Substitutions in a 67-residue minibinder against acetylglucosaminylphosphatidylinositol deacetylase

The target is acetylglucosaminylphosphatidylinositol deacetylase, an enzyme of GPI-anchor biosynthesis; the chain used here may be one domain of it. All structures and outcomes below are computed, not measured, so read every statement about binding as a model's prediction.

Target sequence: MSQNLIQSAGGTPWAAWQQSAHLARATWLDSRQLCPPGRRLVLIAPHPDDEILMAGGLLAGFKGREDELVLISATDGEGSHPGSSHWTEHRLRRQRPQESRLALQQLDLDLERLDWRRLHLKDGQLPREEAFLTRHLTQLLRADDLLMATWRSDGHCDHEAVGRAAAQAAATRGVHLAEVPVWAWHWAEPDDPRLPWPRAHRVQLDESRLARKRKALAAHASQLQPDGEQPPVLPPHLLDCLLQPFELVFL

Starting binder sequence: MAKNYEMIKAKSFSEIKEGAKVVDVDIITDDDGDFDYANLILKDADDNYTLARLTKDGELYLLRKVN

The site combines a target strand (Asp115 to Arg118), the loops on either side of it, and a helical face running from Arg128 to Gln139. It is rich in arginine, with acidic Asp115 and Glu129 and greasy Phe132 among the positive charges. In the starting model, the binder's first strand pairs backbone to backbone with target Trp116 and Arg118, while its other strands cover the helical face. Each step below is compared with the best design so far, and a substitution is carried forward only if it is predicted to improve on that design.

Step 1. Y5E + D31Y is predicted to be severely damaging, and neither substitution is kept. Binder Tyr5, on the first strand, lies against target Arg117; Glu5 keeps the backbone pairing but sits near target Asp115, a like charge. Binder Asp31, in a loop, loses its salt bridge with target Arg128 when it becomes Tyr. Either change may contribute, and the pair cannot be separated here.

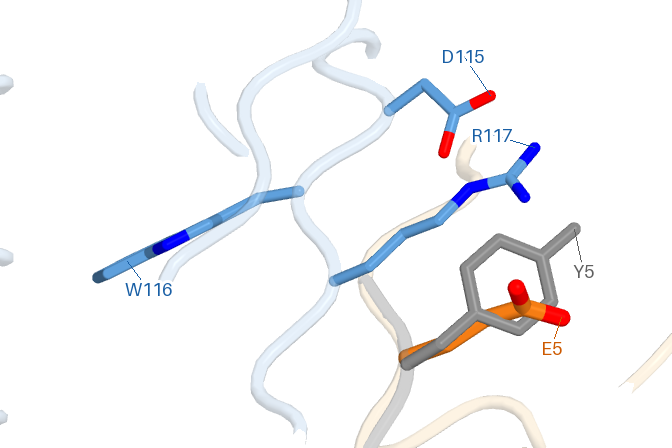
Y5E beside target Asp115, Trp116 and Arg117; the old side chain is gray, the new one orange and the target's residues blue. These views use one predicted model apiece and draw its polar contacts as dashes; the text goes by what most predictions agree on, which may be fewer bonds.

Step 2. With N39R, predicted affinity decreases sharply, so Asn39 stays. This third-strand residue hydrogen-bonds to target Glu129 and touches target Phe132. The model finds no reliable placement for the variant, so its new contacts cannot be read. Arginine's charge could suit Glu129, but its greater size may not fit where the compact Asn does.

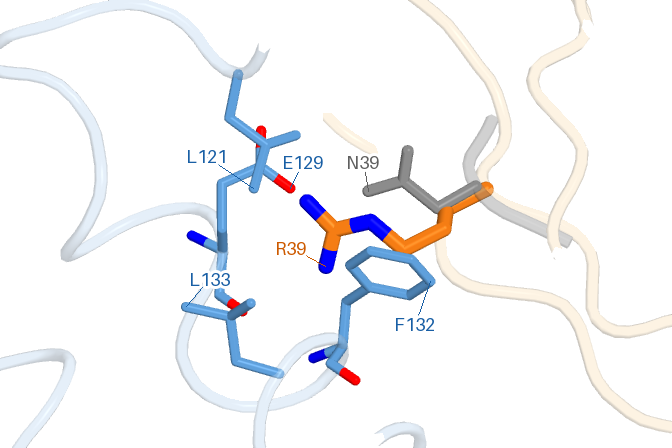
N39R, laid onto the earlier design's pose, with target Leu121, Glu129, Phe132 and Leu133.

Step 3. L51H is predicted to be highly damaging and is dropped. Binder Leu51, on the fourth strand, rests against target Phe132 and His136. Once it is His, the modelled binding position is no longer dependable. A likely reason is that a polar ring replaces a greasy side chain next to Phe132.

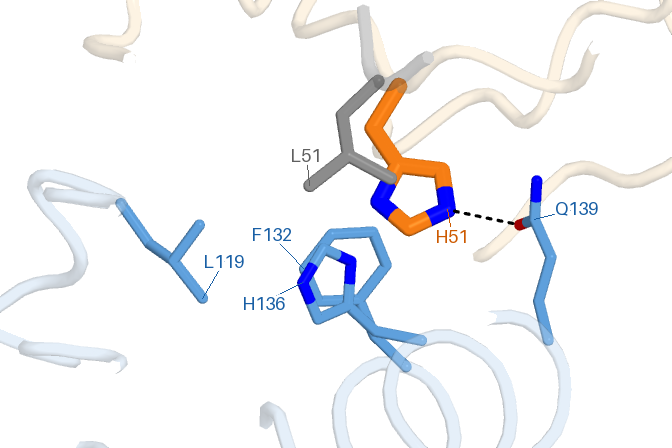
L51H with target Leu119, Phe132, His136 and Gln139.

Step 4. For R53K + L63F, the prediction is a large loss of affinity, and both original residues remain. Binder Arg53 uses its side chain to hydrogen-bond to the backbone of target Leu119, while Leu63, on the fifth strand, only grazes target Arg118 and Leu119. The variant's pose is too uncertain to interpret, and the result cannot be assigned to either substitution.

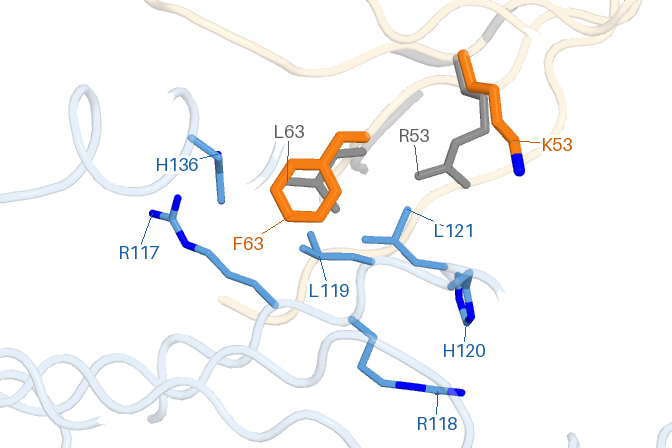
L63F and R53K with target Arg117, Arg118, Leu119, His120, Leu121 and His136.

Step 5. M7Q + D24S also costs a great deal of predicted affinity; the best design so far keeps Met7 and Asp24. Met7 pairs through its backbone with target Arg118 and covers target Leu119 and His120, and Asp24 forms a salt bridge with target Arg135. The change removes a greasy side chain and a negative charge together, and with no trustworthy pose the two effects stay entangled.

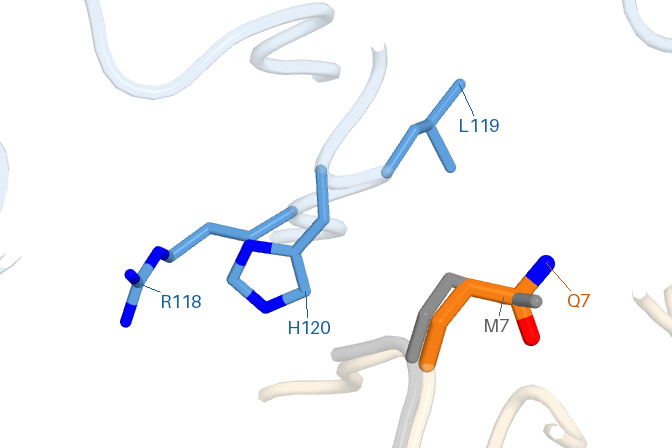
M7Q with target Arg118, Leu119 and His120.

Step 6. Y37Q is predicted to be damaging, though less drastically than the steps before it, and is not adopted. Gln37 retains the hydrogen bond to target Glu129 but loses the broad contact that Tyr37 makes there. Nearby, Ile28 loses its contact with Glu129, and Thr29 its backbone hydrogen bond to target Arg128. The aromatic ring probably matters here as well as the polar group.

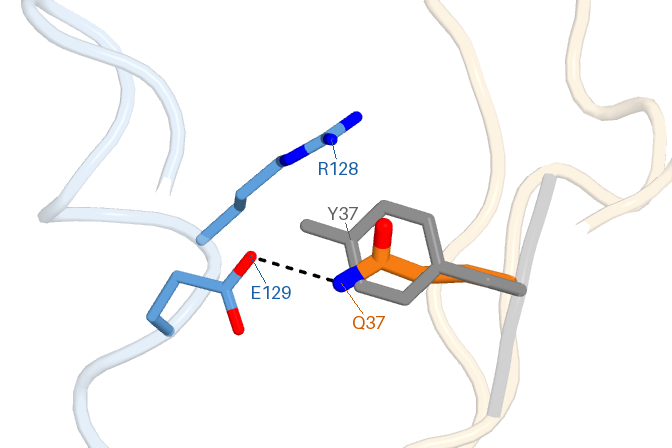
Y37Q with target Arg128 and Glu129.

Step 7. L51F sends predicted affinity down by a wide margin, so Leu51 remains. Phe51 still lies against target Phe132 and His136, and binder Asp26 gains a hydrogen bond to the backbone of Phe132. However, Asn4 loses its contact with target Trp116, and Thr29 its bond to target Arg128. Perhaps the larger ring is greasy enough but too bulky for this spot.

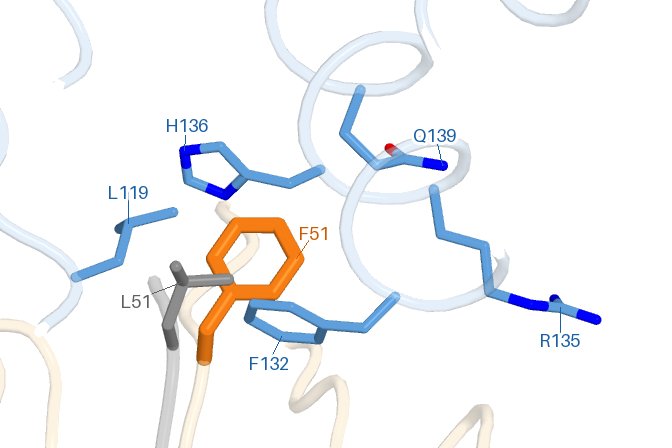
L51F with target Leu119, Phe132, Arg135, His136 and Gln139.

Step 8. D30I is predicted to be strongly unfavorable, and Asp30 is retained. Both side chains make only marginal contact with target Arg128. Replacing a negative charge near an arginine with a greasy group is a plausible cost, but the contacts alone do not account for so large a drop.

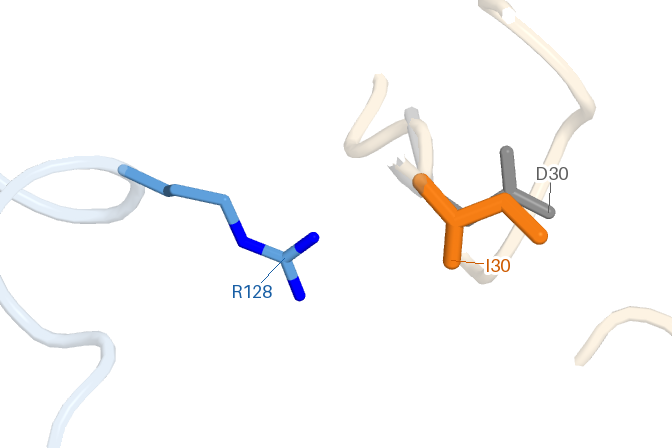
D30I with target Arg128.

Step 9. I28W + N39D is another pair with a much lower predicted affinity, and neither member is carried forward. Ile28 rests on target Arg128 and Glu129; Trp is far larger. Asn39 hydrogen-bonds to Glu129; Asp would bring a second negative charge. Both are reasonable suspects, but the variant's placement is unreliable and the pair is not resolved.

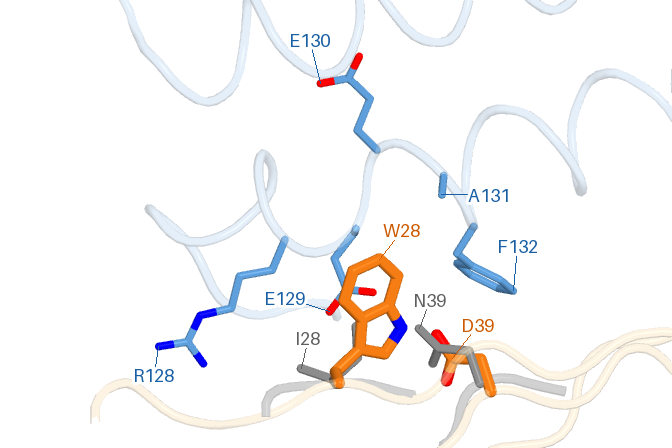
I28W and N39D, laid onto the earlier design's pose, with target Arg128, Glu129, Glu130, Ala131 and Phe132.

Step 10. Under Y5R, predicted affinity decreases, and Tyr5 keeps its place. Arg5 gains a salt bridge with target Asp115 and preserves the strand pairing, yet it also sits near target Arg117, a like charge. Lys3 loses its backbone bond to target Trp116. With acid and base side by side on the target, a charge of either sign at position 5 may meet an unfavorable neighbor.

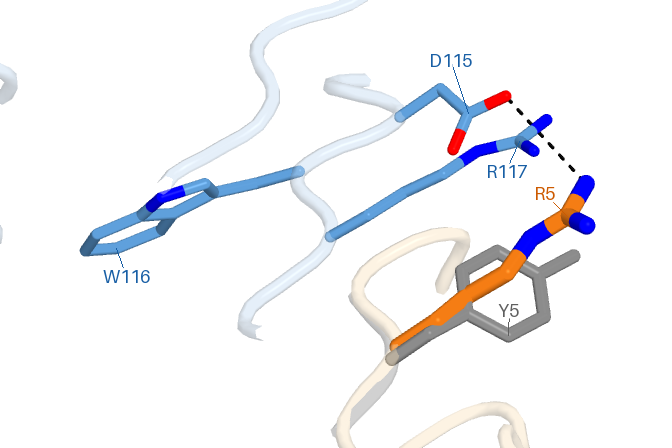
Y5R with target Asp115, Trp116 and Arg117.

Step 11. N4I is predicted to be damaging, so Asn4 is kept. The Asn4 side chain hydrogen-bonds to the backbone of target Leu111 and Leu114 and touches target Trp116. Ile4 keeps only the Trp116 contact. A greasy side chain cannot replace those hydrogen bonds, which probably explains the loss.

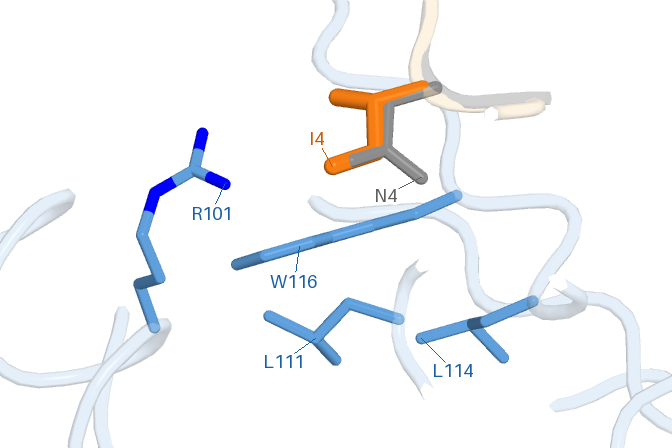
N4I with target Arg101, Leu111, Leu114 and Trp116.

Step 12. K3G is predicted to be advantageous and joins the best design so far. Lys3 lies against target Asp115 and pairs with the backbone of target Trp116. Gly3 gives up the side-chain contact but pairs with the backbones of both Leu114 and Trp116. The backbone of Met1 now hydrogen-bonds to Asp115, and Ala2 meets target Arg113, although Asn4 loses contacts with Leu114 and Trp116. The absence of a side chain may make room for this backbone contact.

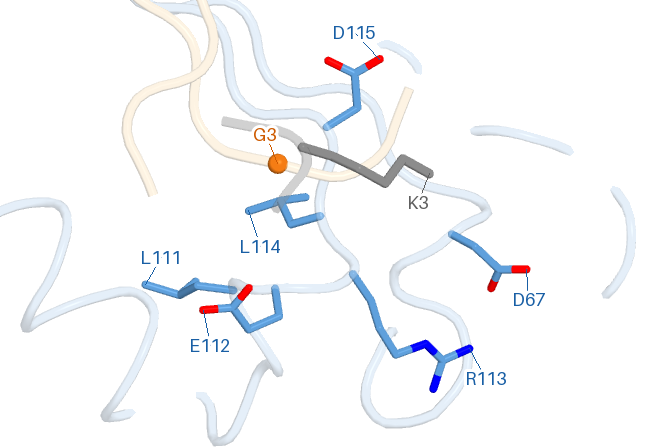
K3G with target Asp67, Leu111, Glu112, Arg113, Leu114 and Asp115.

Step 13. G3F, at the same position, is predicted to be severely damaging, and Gly3 stays. Phe3 touches target Pro97, Trp116 and Arg118, but the backbone pairing of Gly3 disappears, as do the Met1 bond to Asp115 and an Asn4 bond to target Arg101. New greasy contact apparently does not repay what the bulk displaces.

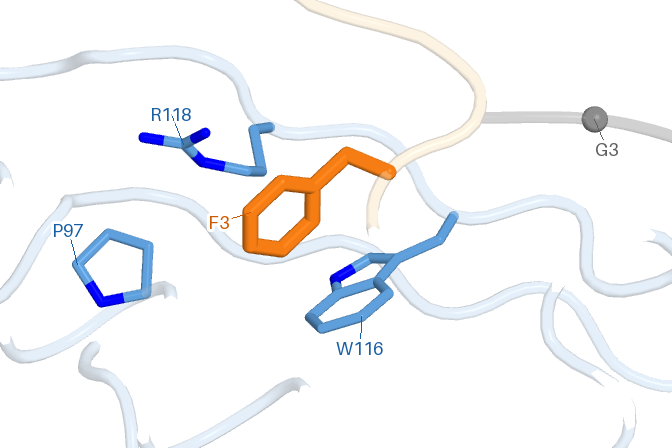
G3F with target Pro97, Trp116 and Arg118, the old binder laid onto the new pose.

Step 14. D31S + L63E raises predicted affinity, and both substitutions are carried forward. In the current model, residue 31 has no lasting contact with the target before or after the change. Glu63 only brushes target Arg117, where its negative charge could help. Asp26 gains contact with target Arg135, while Asn4 loses its bond to the backbone of Leu111. These small shifts explain little, and the credit cannot be divided.

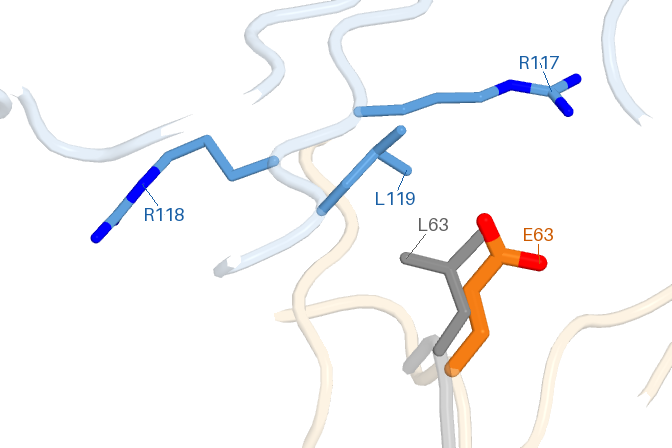
L63E with target Arg117, Arg118 and Leu119.

Step 15. D36S brings a large predicted loss and is rejected. Asp36, on the third strand, forms a salt bridge with target Arg128, which the uncharged Ser cannot do. The model no longer places the binder with confidence, consistent with this charge pair being important.

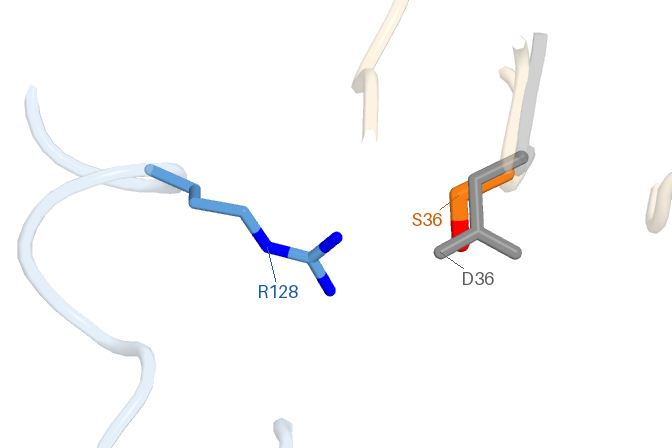
D36S, laid onto the earlier design's pose, with target Arg128.

Step 16. Y49E is predicted to be highly damaging, leaving Tyr49 in the best design so far. Both side chains lie against target Gln139, but Glu lacks the aromatic ring, a possible source of the loss. Farther away, Asn4 loses its bond to target Arg101 and Tyr37 its bond to target Arg128.

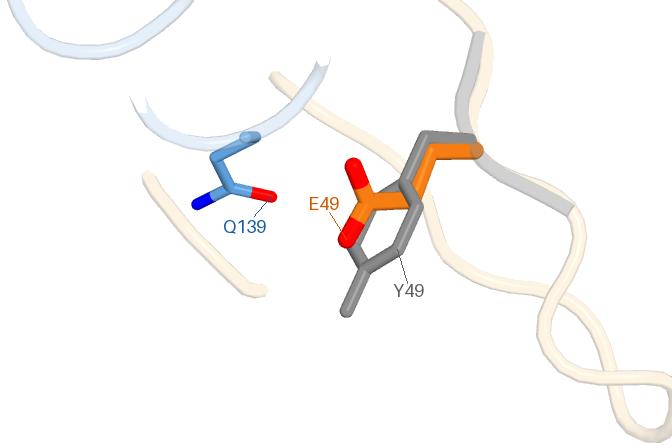
Y49E with target Gln139.

Step 17. D24S is predicted to be advantageous and is carried forward. Ser24 merely skims target Arg135, giving up the salt bridge made by Asp24. Binder Asp26 also pairs with Arg135, so the second acid may be dispensable. This differs from the outcome of M7Q + D24S in step 5, but the surrounding design has changed since then.

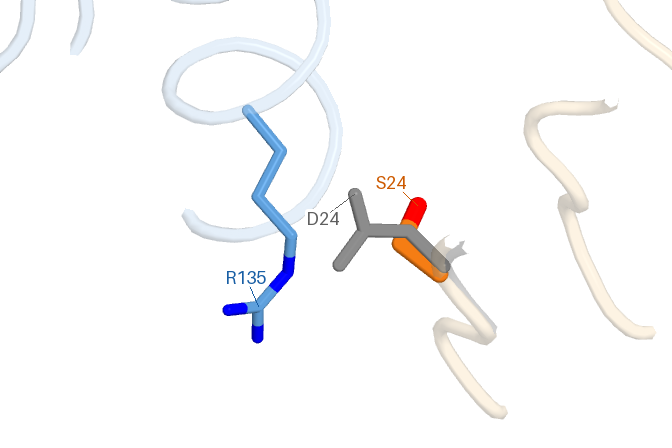
D24S with target Arg135.

Step 18. N4H is predicted to be tolerated: affinity is essentially unchanged, and Asn4 is retained. Asn4 has only slight contact in the current model, whereas His4 hydrogen-bonds to target Arg101 and to the backbone of Leu111 and lies against Trp116. Why these added contacts bring no predicted gain is not clear from the model.

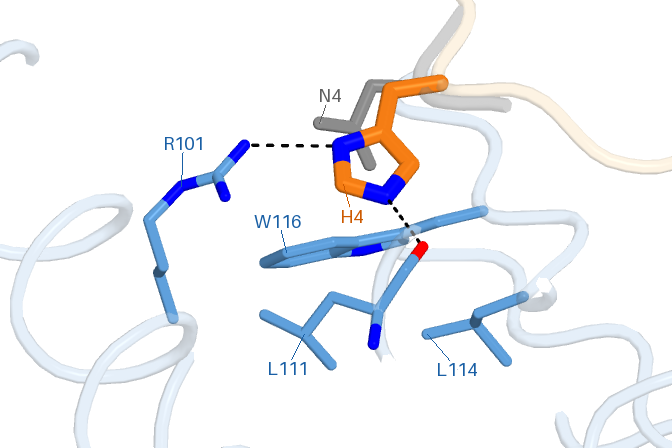
N4H with target Arg101, Leu111, Leu114 and Trp116.

The overall best is therefore the design reached at step 17, carrying K3G, D31S, L63E and D24S. Its predicted affinity is far higher than that of the starting design, and its modelled interface is confident.

Final binder sequence: MAGNYEMIKAKSFSEIKEGAKVVSVDIITDSDGDFDYANLILKDADDNYTLARLTKDGELYLERKVN

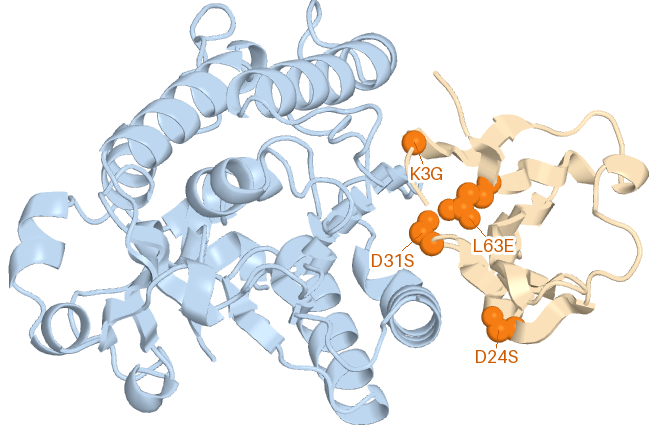
The whole final complex, with the target pale blue, the binder pale orange and the side chains that differ from the start shown as orange spheres.

What this target wants from a binder

The predictions favor a first strand that pairs closely with the target's Trp116 and Arg118. Position 3 favors glycine over lysine and especially over phenylalanine. Position 4 accepts Asn or His but not Ile, which suggests a polar side chain. Position 5 favors neutral, aromatic Tyr over Arg; Glu also fares badly there, though only in a pair.

Across the helical face, the predictions favor acids placed against arginines, but not at every opportunity. Asp36 appears important opposite Arg128, and Asp30 is better kept than replaced by Ile. Asp26 pairs with Arg135 in the final model but is never tested, while Asp24, facing the same arginine, is better as Ser in the later design. Tyr37 and Tyr49 are favored over the polar or charged replacements tried. Asn39 suits the spot between Glu129 and Phe132 better than Arg. Leu51 is best left alone beside Phe132 and His136, since both a polar ring and a larger greasy one are predicted to do harm.

Some questions remain open. Met7, Ile28 and Arg53 are altered only in damaging pairs; Met7 draws more suspicion because D24S later succeeds alone, but in a different background. The separate contributions of D31S and L63E are unknown. For new designs, the predictions advise against bulk at positions 3 and 51, charge at position 5, and loss of the acid at position 36.